Side-chain swaps in a minibinder against an archaeal nucleotidyltransferase domain

The starting design was a helical minibinder of 69 residues, modelled against a nucleotidyltransferase domain-containing protein from a Candidatus Bathyarchaeota archaeon. Every structure and outcome here came from computation, not from an assay.

Target sequence: MELREKLGLESVIIFGSYAKGNYTTASDIDLLIVFNDEKSSEDEVYKGLMKDIQLPRVELHLIPKKDLKAYKESRWIKVVEKEGIKIL

Starting design: PSPDMRRALRVAANPPRVAALMLYIYRAIGDRERYRLVIEALARKIERDGPERHPELVRVYEEALRRLQ

Computed backbone of the complex, before any changes:
């Protein structure tokens, strides 16, 4: 079984300054990660991904699938969906 | 590749940190197809611009090749 399926990863989107191209060397790379909370926990997803990500200043924003409806009405999620770069 | 993936591949080579992140993620989840697509995109940019113009990108690319072996 693939790790993607084990962790329940639904999507991964780069957003913020790196998606817009106005980053500096001090900027974080912002990642939005939607995961299926019936398959894994936020802690399991974080630990599973950060074990292999050996890059400084990466910020994970983990959203369980069950909470997507509430988040879709927020202003920042609308910006992420418009300006983000979907990699998964 | 999908339209989303084509956009991601265009961004991946500038800055090199984005390429590195994509490679770490695809390796972690076992997505060998997307992993190779990133490598191919990096190779094309290095060839087009010359490796001396992009020393950090070359390092990211070479490390990714080593991890394939």
């Amino acid at each position: 079984m693939e790790l993607r399926e084990k962790l329940g990863l639904e999507s991964v989107i780069i957003f913020g300054s790196y998606a817009k191209g106005n980053y500096t060397t001090a900027s974080d790379i912002d990642l939005l990660i939607v995961f299926n909370d019936e398959k894994s926990s936020e802690d399991e997803v974080y630990k599973g991904l950060m074990k292999d990500i050996q890059l400084p200043r990466v910020e994970l924003h983990l959203i369980p699938k069950k909470d997507l409806k509430a988040y879709k009405e927020s202003r920042w999620i609308k910006v992420v969906e418009k300006e983000g770069i979907k990699i998964l | 590749p999908s339209p989303d993936m084509r956009r991601a591949l265009r961004v991946a080579a500038n800055p090199p940190r984005v390429a590195a992140l994509m490679l770490y993620i695809y390796r972690a989840i076992g997505d060998r197809e997307r992993y190779r697509l990133v490598i191919e995109a990096l190779a094309r940019k290095i060839e087009r611009d010359g490796p001396e113009r992009h020393p950090e990108l070359v390092r990211v690319y070479e490390e990714a090749l080593r991890r394939l072996q």

The binder's second helix supplied most of the interface. Its Arg17 hydrogen-bonded to target Tyr18 and the target backbone, while its Leu21, Met22, Tyr26 and Ile29 rested on largely hydrophobic residues. From the first helix, Arg7 reached the backbone of target Glu83 and Gly84. Each variant was made from the best design so far, initially this one.

For tyrosine 26 to phenylalanine, in the second helix, the model expected binding to hold. Both rings lay against target Ile87, but only tyrosine had a hydroxyl to hydrogen-bond with that residue's backbone. The bond apparently added little, perhaps because water could satisfy the same groups. The binder kept Tyr26.

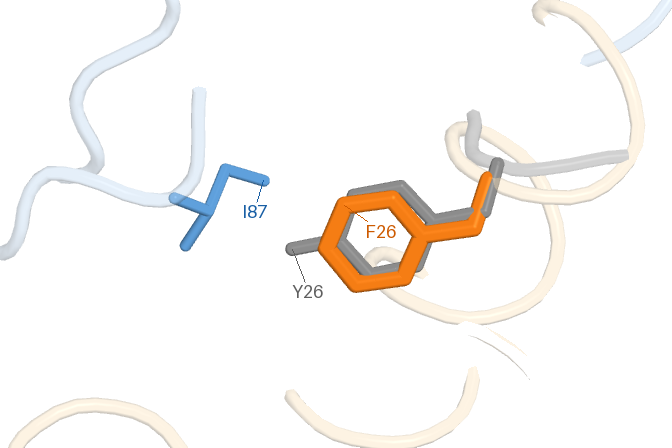
Tyrosine 26 to phenylalanine beside target Ile87, with the old side chain gray, the new one orange and the target blue. These views use one predicted model apiece and draw its polar contacts as dashes; the discussion ignores those that don't recur across predictions.

Tyrosine 24 to glutamine, on the same helix, was predicted to enhance affinity. Tyrosine had leaned on target Asp52, Ile53 and Gln54. Glutamine let go of Asp52 and added a hydrogen bond to the Gln54 backbone, while binder Leu21 and Ile25 gained contacts with target Val58 and Ile53, respectively. A slim, flexible amide may have suited this loop better than a bulky ring. The swap was carried forward.

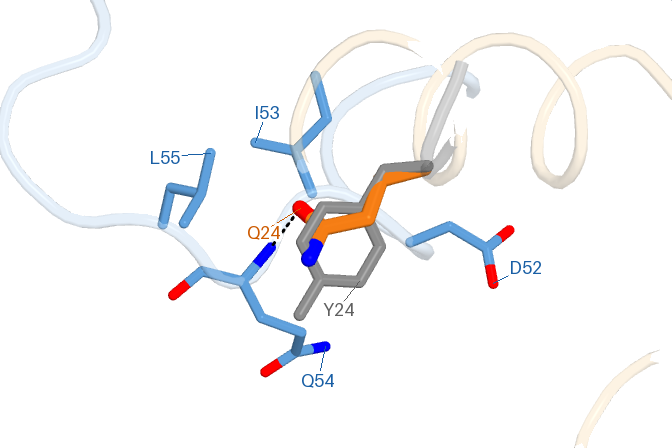
Tyrosine 24 to glutamine, with target Asp52, Ile53, Gln54 and Leu55.

With aspartate 4 to glutamate, in the first helix, computed binding came out about equal to that of the best design so far. Either acid touched target Lys86, so the longer side chain kept the charge without finding a new partner. Asp4 stayed in the binder.

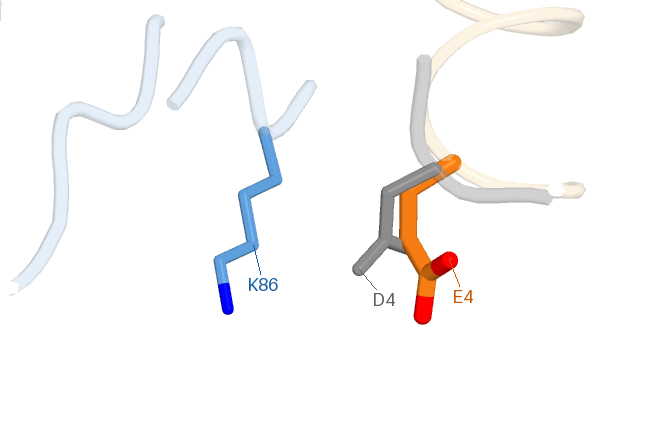
Aspartate 4 to glutamate next to target Lys86.

For glutamine 24 to asparagine, the model expected little change in binding. The shorter amide hydrogen-bonded to the backbone of target Ile53 instead of Gln54, and nearby hydrophobic contacts shifted. The target loop seemed to offer more than one acceptable partner. Binder Gln24 was retained.

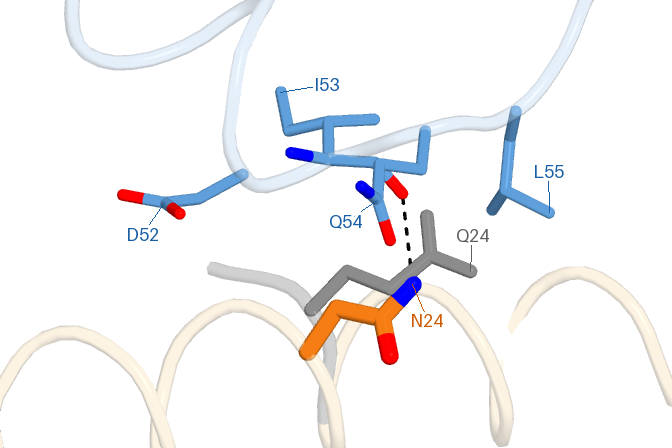
Glutamine 24 to asparagine along the target stretch from Asp52 to Leu55.

Proline 15 to alanine, in the loop before the second helix, was an affinity-enhancing change in the prediction. Like proline, alanine nestled against target Tyr18 and Tyr23. Around it, new hydrogen bonds joined the binder's Asn14 backbone to target Tyr23, and binder Arg7 and Arg17 to the backbones of target Ala19 and Arg57, respectively, although some packing was lost. Removing proline's rigid ring may have let the neighbors settle differently. This became the best design so far.

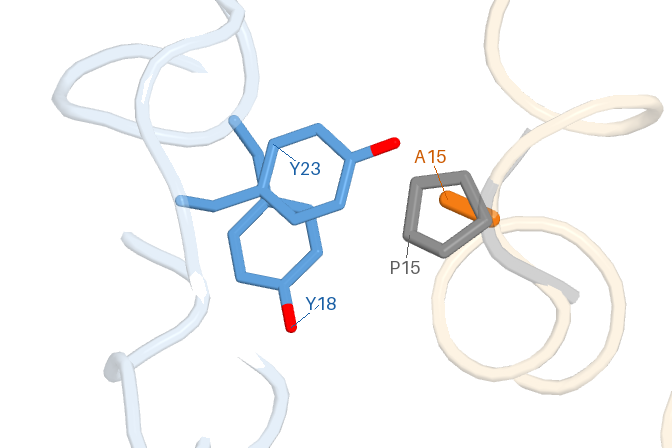
Proline 15 to alanine, with target Tyr18 and Tyr23.

With aspartate 4 to glutamate on this new background, predicted binding came out about the same. Glutamate only grazed target Lys86, binder Arg7 lost its bond to target Ala19, and binder Ala15 slipped off the target tyrosines. The contacts did not explain why these losses cost so little. The swap was not kept.

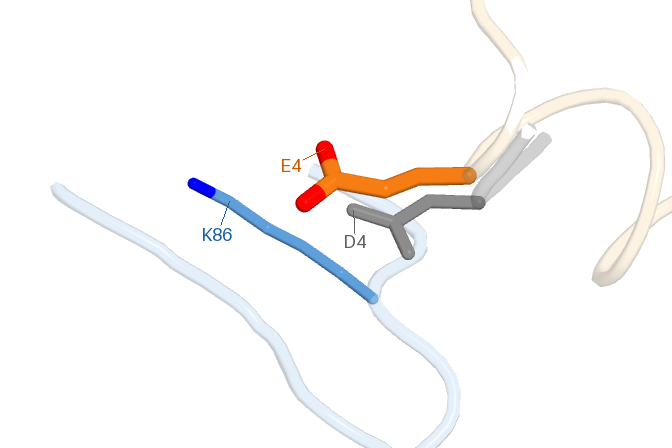
Aspartate 4 to glutamate in the Ala15 binder, with target Lys86.

For arginine 17 to tyrosine, early in the second helix, the model expected binding to fall sharply. Arginine had hydrogen-bonded to target Tyr18 and the backbones of Ser27, Pro56 and Arg57. Tyrosine lay against target Tyr18, Ile29, Leu55 and Pro56, but preserved only the bond to Pro56. Arginine's guanidinium group can donate hydrogen bonds in several directions, which probably mattered more than extra packing or relief from the positive charge of target Arg57. The arginine stayed.

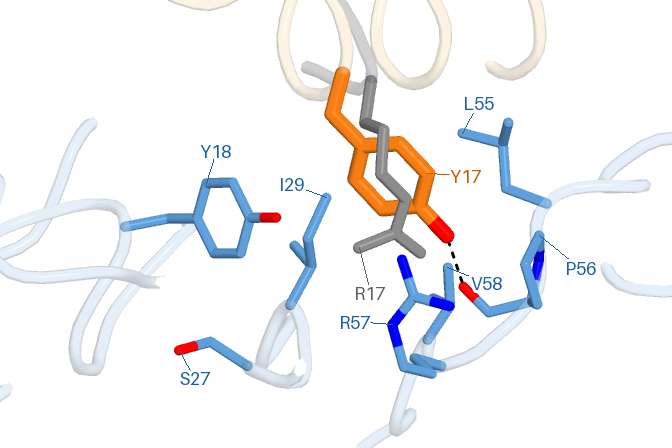
Arginine 17 to tyrosine among target Tyr18, Ser27, Ile29, Leu55, Pro56 and Arg57.

Alanine 28 to histidine, near the far end of that helix, was predicted to reduce affinity. Alanine had touched target Asp52, and histidine reached target Leu3 as well. The added contact brought no benefit, possibly because the ring crowded a spot better suited to a methyl group. The variant was set aside.

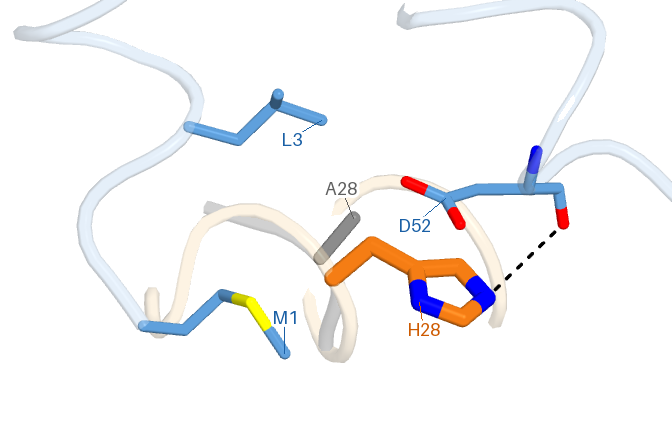
Alanine 28 to histidine, with target Met1, Leu3 and Asp52.

With leucine 21 to phenylalanine, midway along the second helix, modelled binding came out level with the best design so far. Leucine had sat among target Ile29, Leu31, Ile53 and Leu55. Phenylalanine gave up Ile29 and reached target Val12 and Ile87. This hydrophobic patch seemed to accept either shape, and the binder kept leucine.

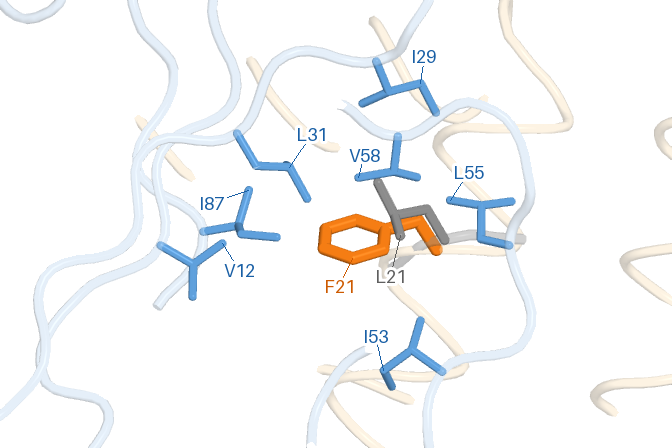
Leucine 21 to phenylalanine among target Val12, Ile29, Leu31, Ile53, Leu55 and Ile87.

For alanine 20 to methionine, one position earlier, binding was expected to hold. Both residues touched target Leu55, which binder Arg17 now also met. Methionine found no further partner, suggesting room for a longer side chain but little reward for it. Alanine remained.

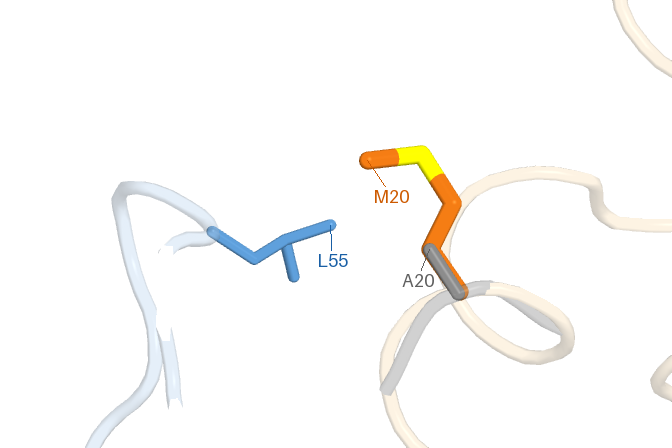
Alanine 20 to methionine beside target Leu55.

Isoleucine 29 to valine, at the end of the binder's second helix, enhanced the predicted affinity. Valine kept isoleucine's contacts with target Arg4 and Leu88. Binder Tyr26 now reached Leu88 too, while binder Val11 parted from target Ile85. Trimming one carbon may have let this end of the helix sit more comfortably. The swap joined Gln24 and Ala15 in the best design so far.

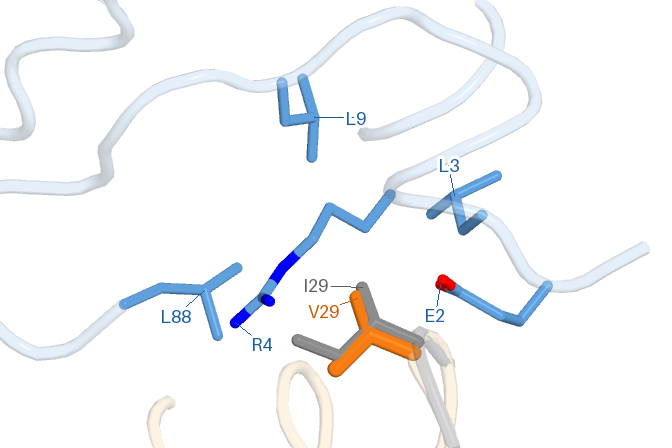
Isoleucine 29 to valine, with target Glu2, Leu3, Arg4, Leu9 and Leu88.

With glutamine 24 to glutamate, computed binding came out about equal. Glutamate kept the backbone hydrogen bond to target Gln54, added one to Leu55 and touched Ile53, while binder Leu21 lost contact with target Leu55. The cost of stripping water from a charged group may have offset the gains. Glutamine was retained.

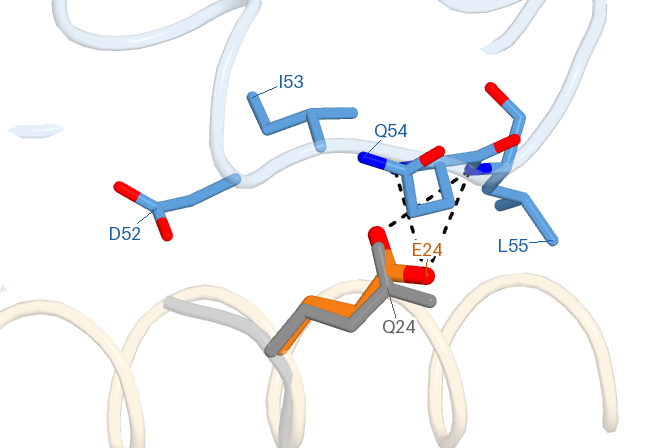
Glutamine 24 to glutamate beside target Asp52, Ile53, Gln54 and Leu55.

For aspartate 31 to asparagine, in the loop after the second helix, the model expected no real shift in binding. Aspartate had only brushed target Arg4 and Leu88, and asparagine made no lasting contact, though binder Arg34 gained a hydrogen bond to the backbone of target Ile87. The position was probably too peripheral to matter much, and it remained aspartate.

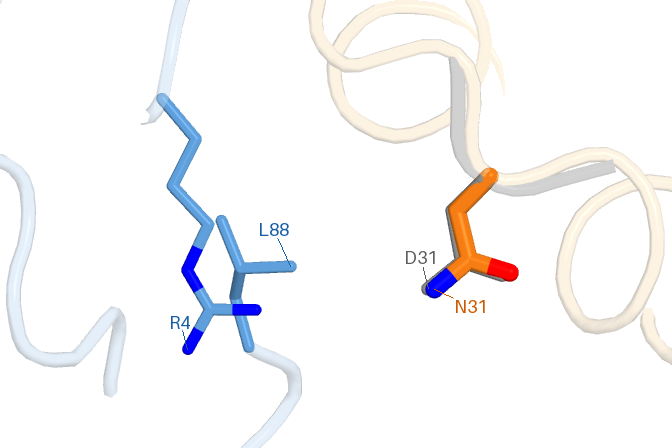
Aspartate 31 to asparagine, with target Arg4 and Leu88.

Alanine 15 to leucine was an affinity-reducing change in the model. Leucine touched target Tyr23 but no longer Tyr18, and the hydrogen bond from the binder's Asn14 backbone to Tyr23 disappeared. New packing elsewhere did not compensate. Since proline had also lacked that bond, a small, unconstrained residue may have been what allowed the loop to form it. Alanine stayed.

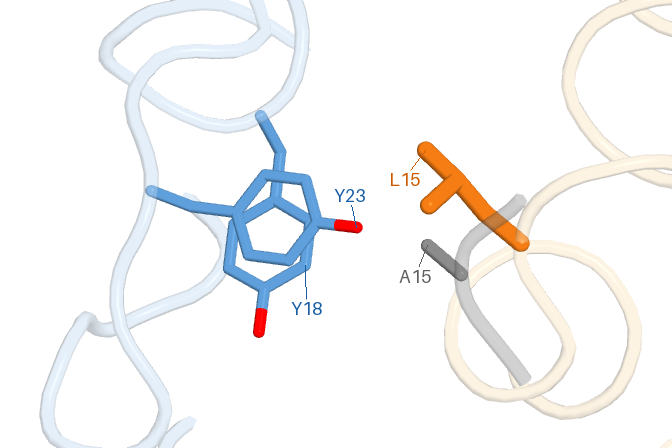
Alanine 15 to leucine next to target Tyr18 and Tyr23.

With alanine 28 to histidine, now beside binder Val29, predicted binding came out far weaker than for the best design so far. Alanine had by then formed a backbone-to-backbone hydrogen bond with target Leu3, besides touching Leu3 and Asp52. Histidine kept both neighbors and hydrogen-bonded to Asp52, but lost the backbone link. The penalty may have grown because there was now a closer fit to disrupt. The swap was dropped.

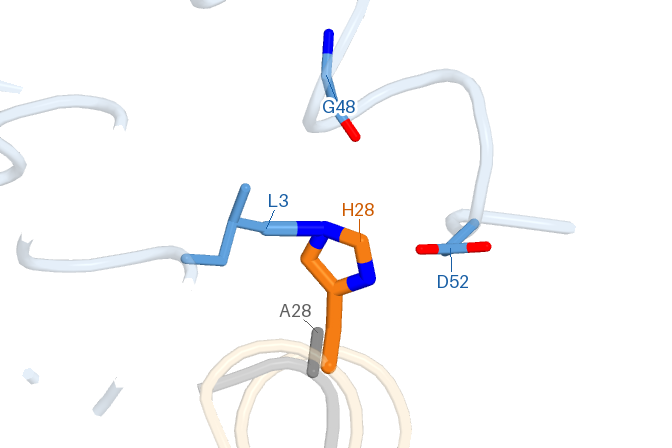
Alanine 28 to histidine in the Val29 binder, with target Leu3, Gly48 and Asp52.

For valine 18 to leucine, in the binder's second helix, the model expected binding to hold. Leucine stayed against target Tyr18 and extended to Ile14. Binder Asp4 gained a hydrogen bond to the target backbone, but binder Arg7 and Arg17 lost their bonds to target Gly84 and Arg57, respectively. Gains and losses seemingly cancelled, and valine was kept.

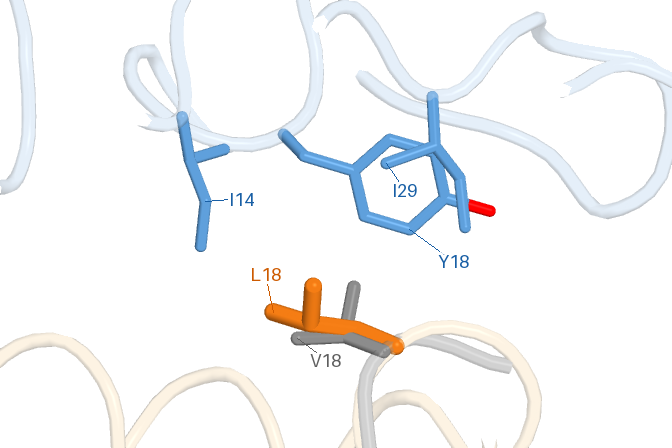
Valine 18 to leucine, with target Ile14, Tyr18 and Ile29.

The best design overall combined tyrosine 24 to glutamine, proline 15 to alanine and isoleucine 29 to valine. It was predicted to bind far better than the starting design, and its interface was modelled with confidence.

Final design: PSPDMRRALRVAANAPRVAALMLQIYRAVGDRERYRLVIEALARKIERDGPERHPELVRVYEEALRRLQ

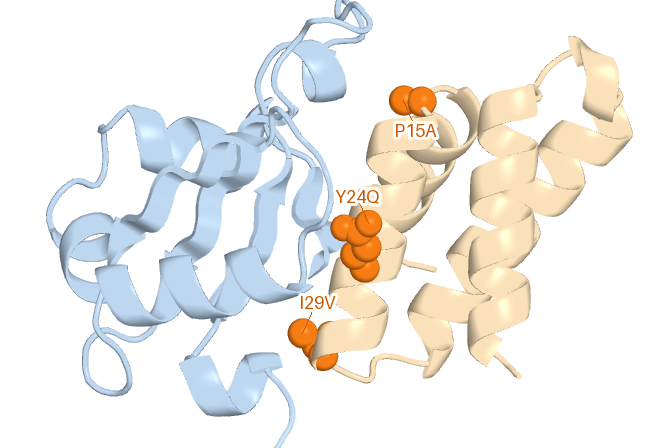
The final complex, with the target pale blue, the binder pale orange and binder Ala15, Gln24 and Val29 as orange spheres.

Against this target, the predictions favored a helix with a hydrophobic center and hydrogen bonds to the target's loop backbones. Binder position 17 did far better with arginine than with tyrosine, and position 24 preferred glutamine to tyrosine, with asparagine or glutamate serving about as well. Leucine or phenylalanine at 21 suited the patch around target Leu31 and Ile53, valine or leucine at 18 suited target Tyr18, and either tyrosine or phenylalanine at 26 covered target Ile87. Near the ends of the helix, the predictions favored smaller residues: alanine at 15 and 28, and valine at 29. They argued against proline or leucine at 15, histidine at 28, and trading the hydrogen bonds of binder Arg17 for aromatic packing.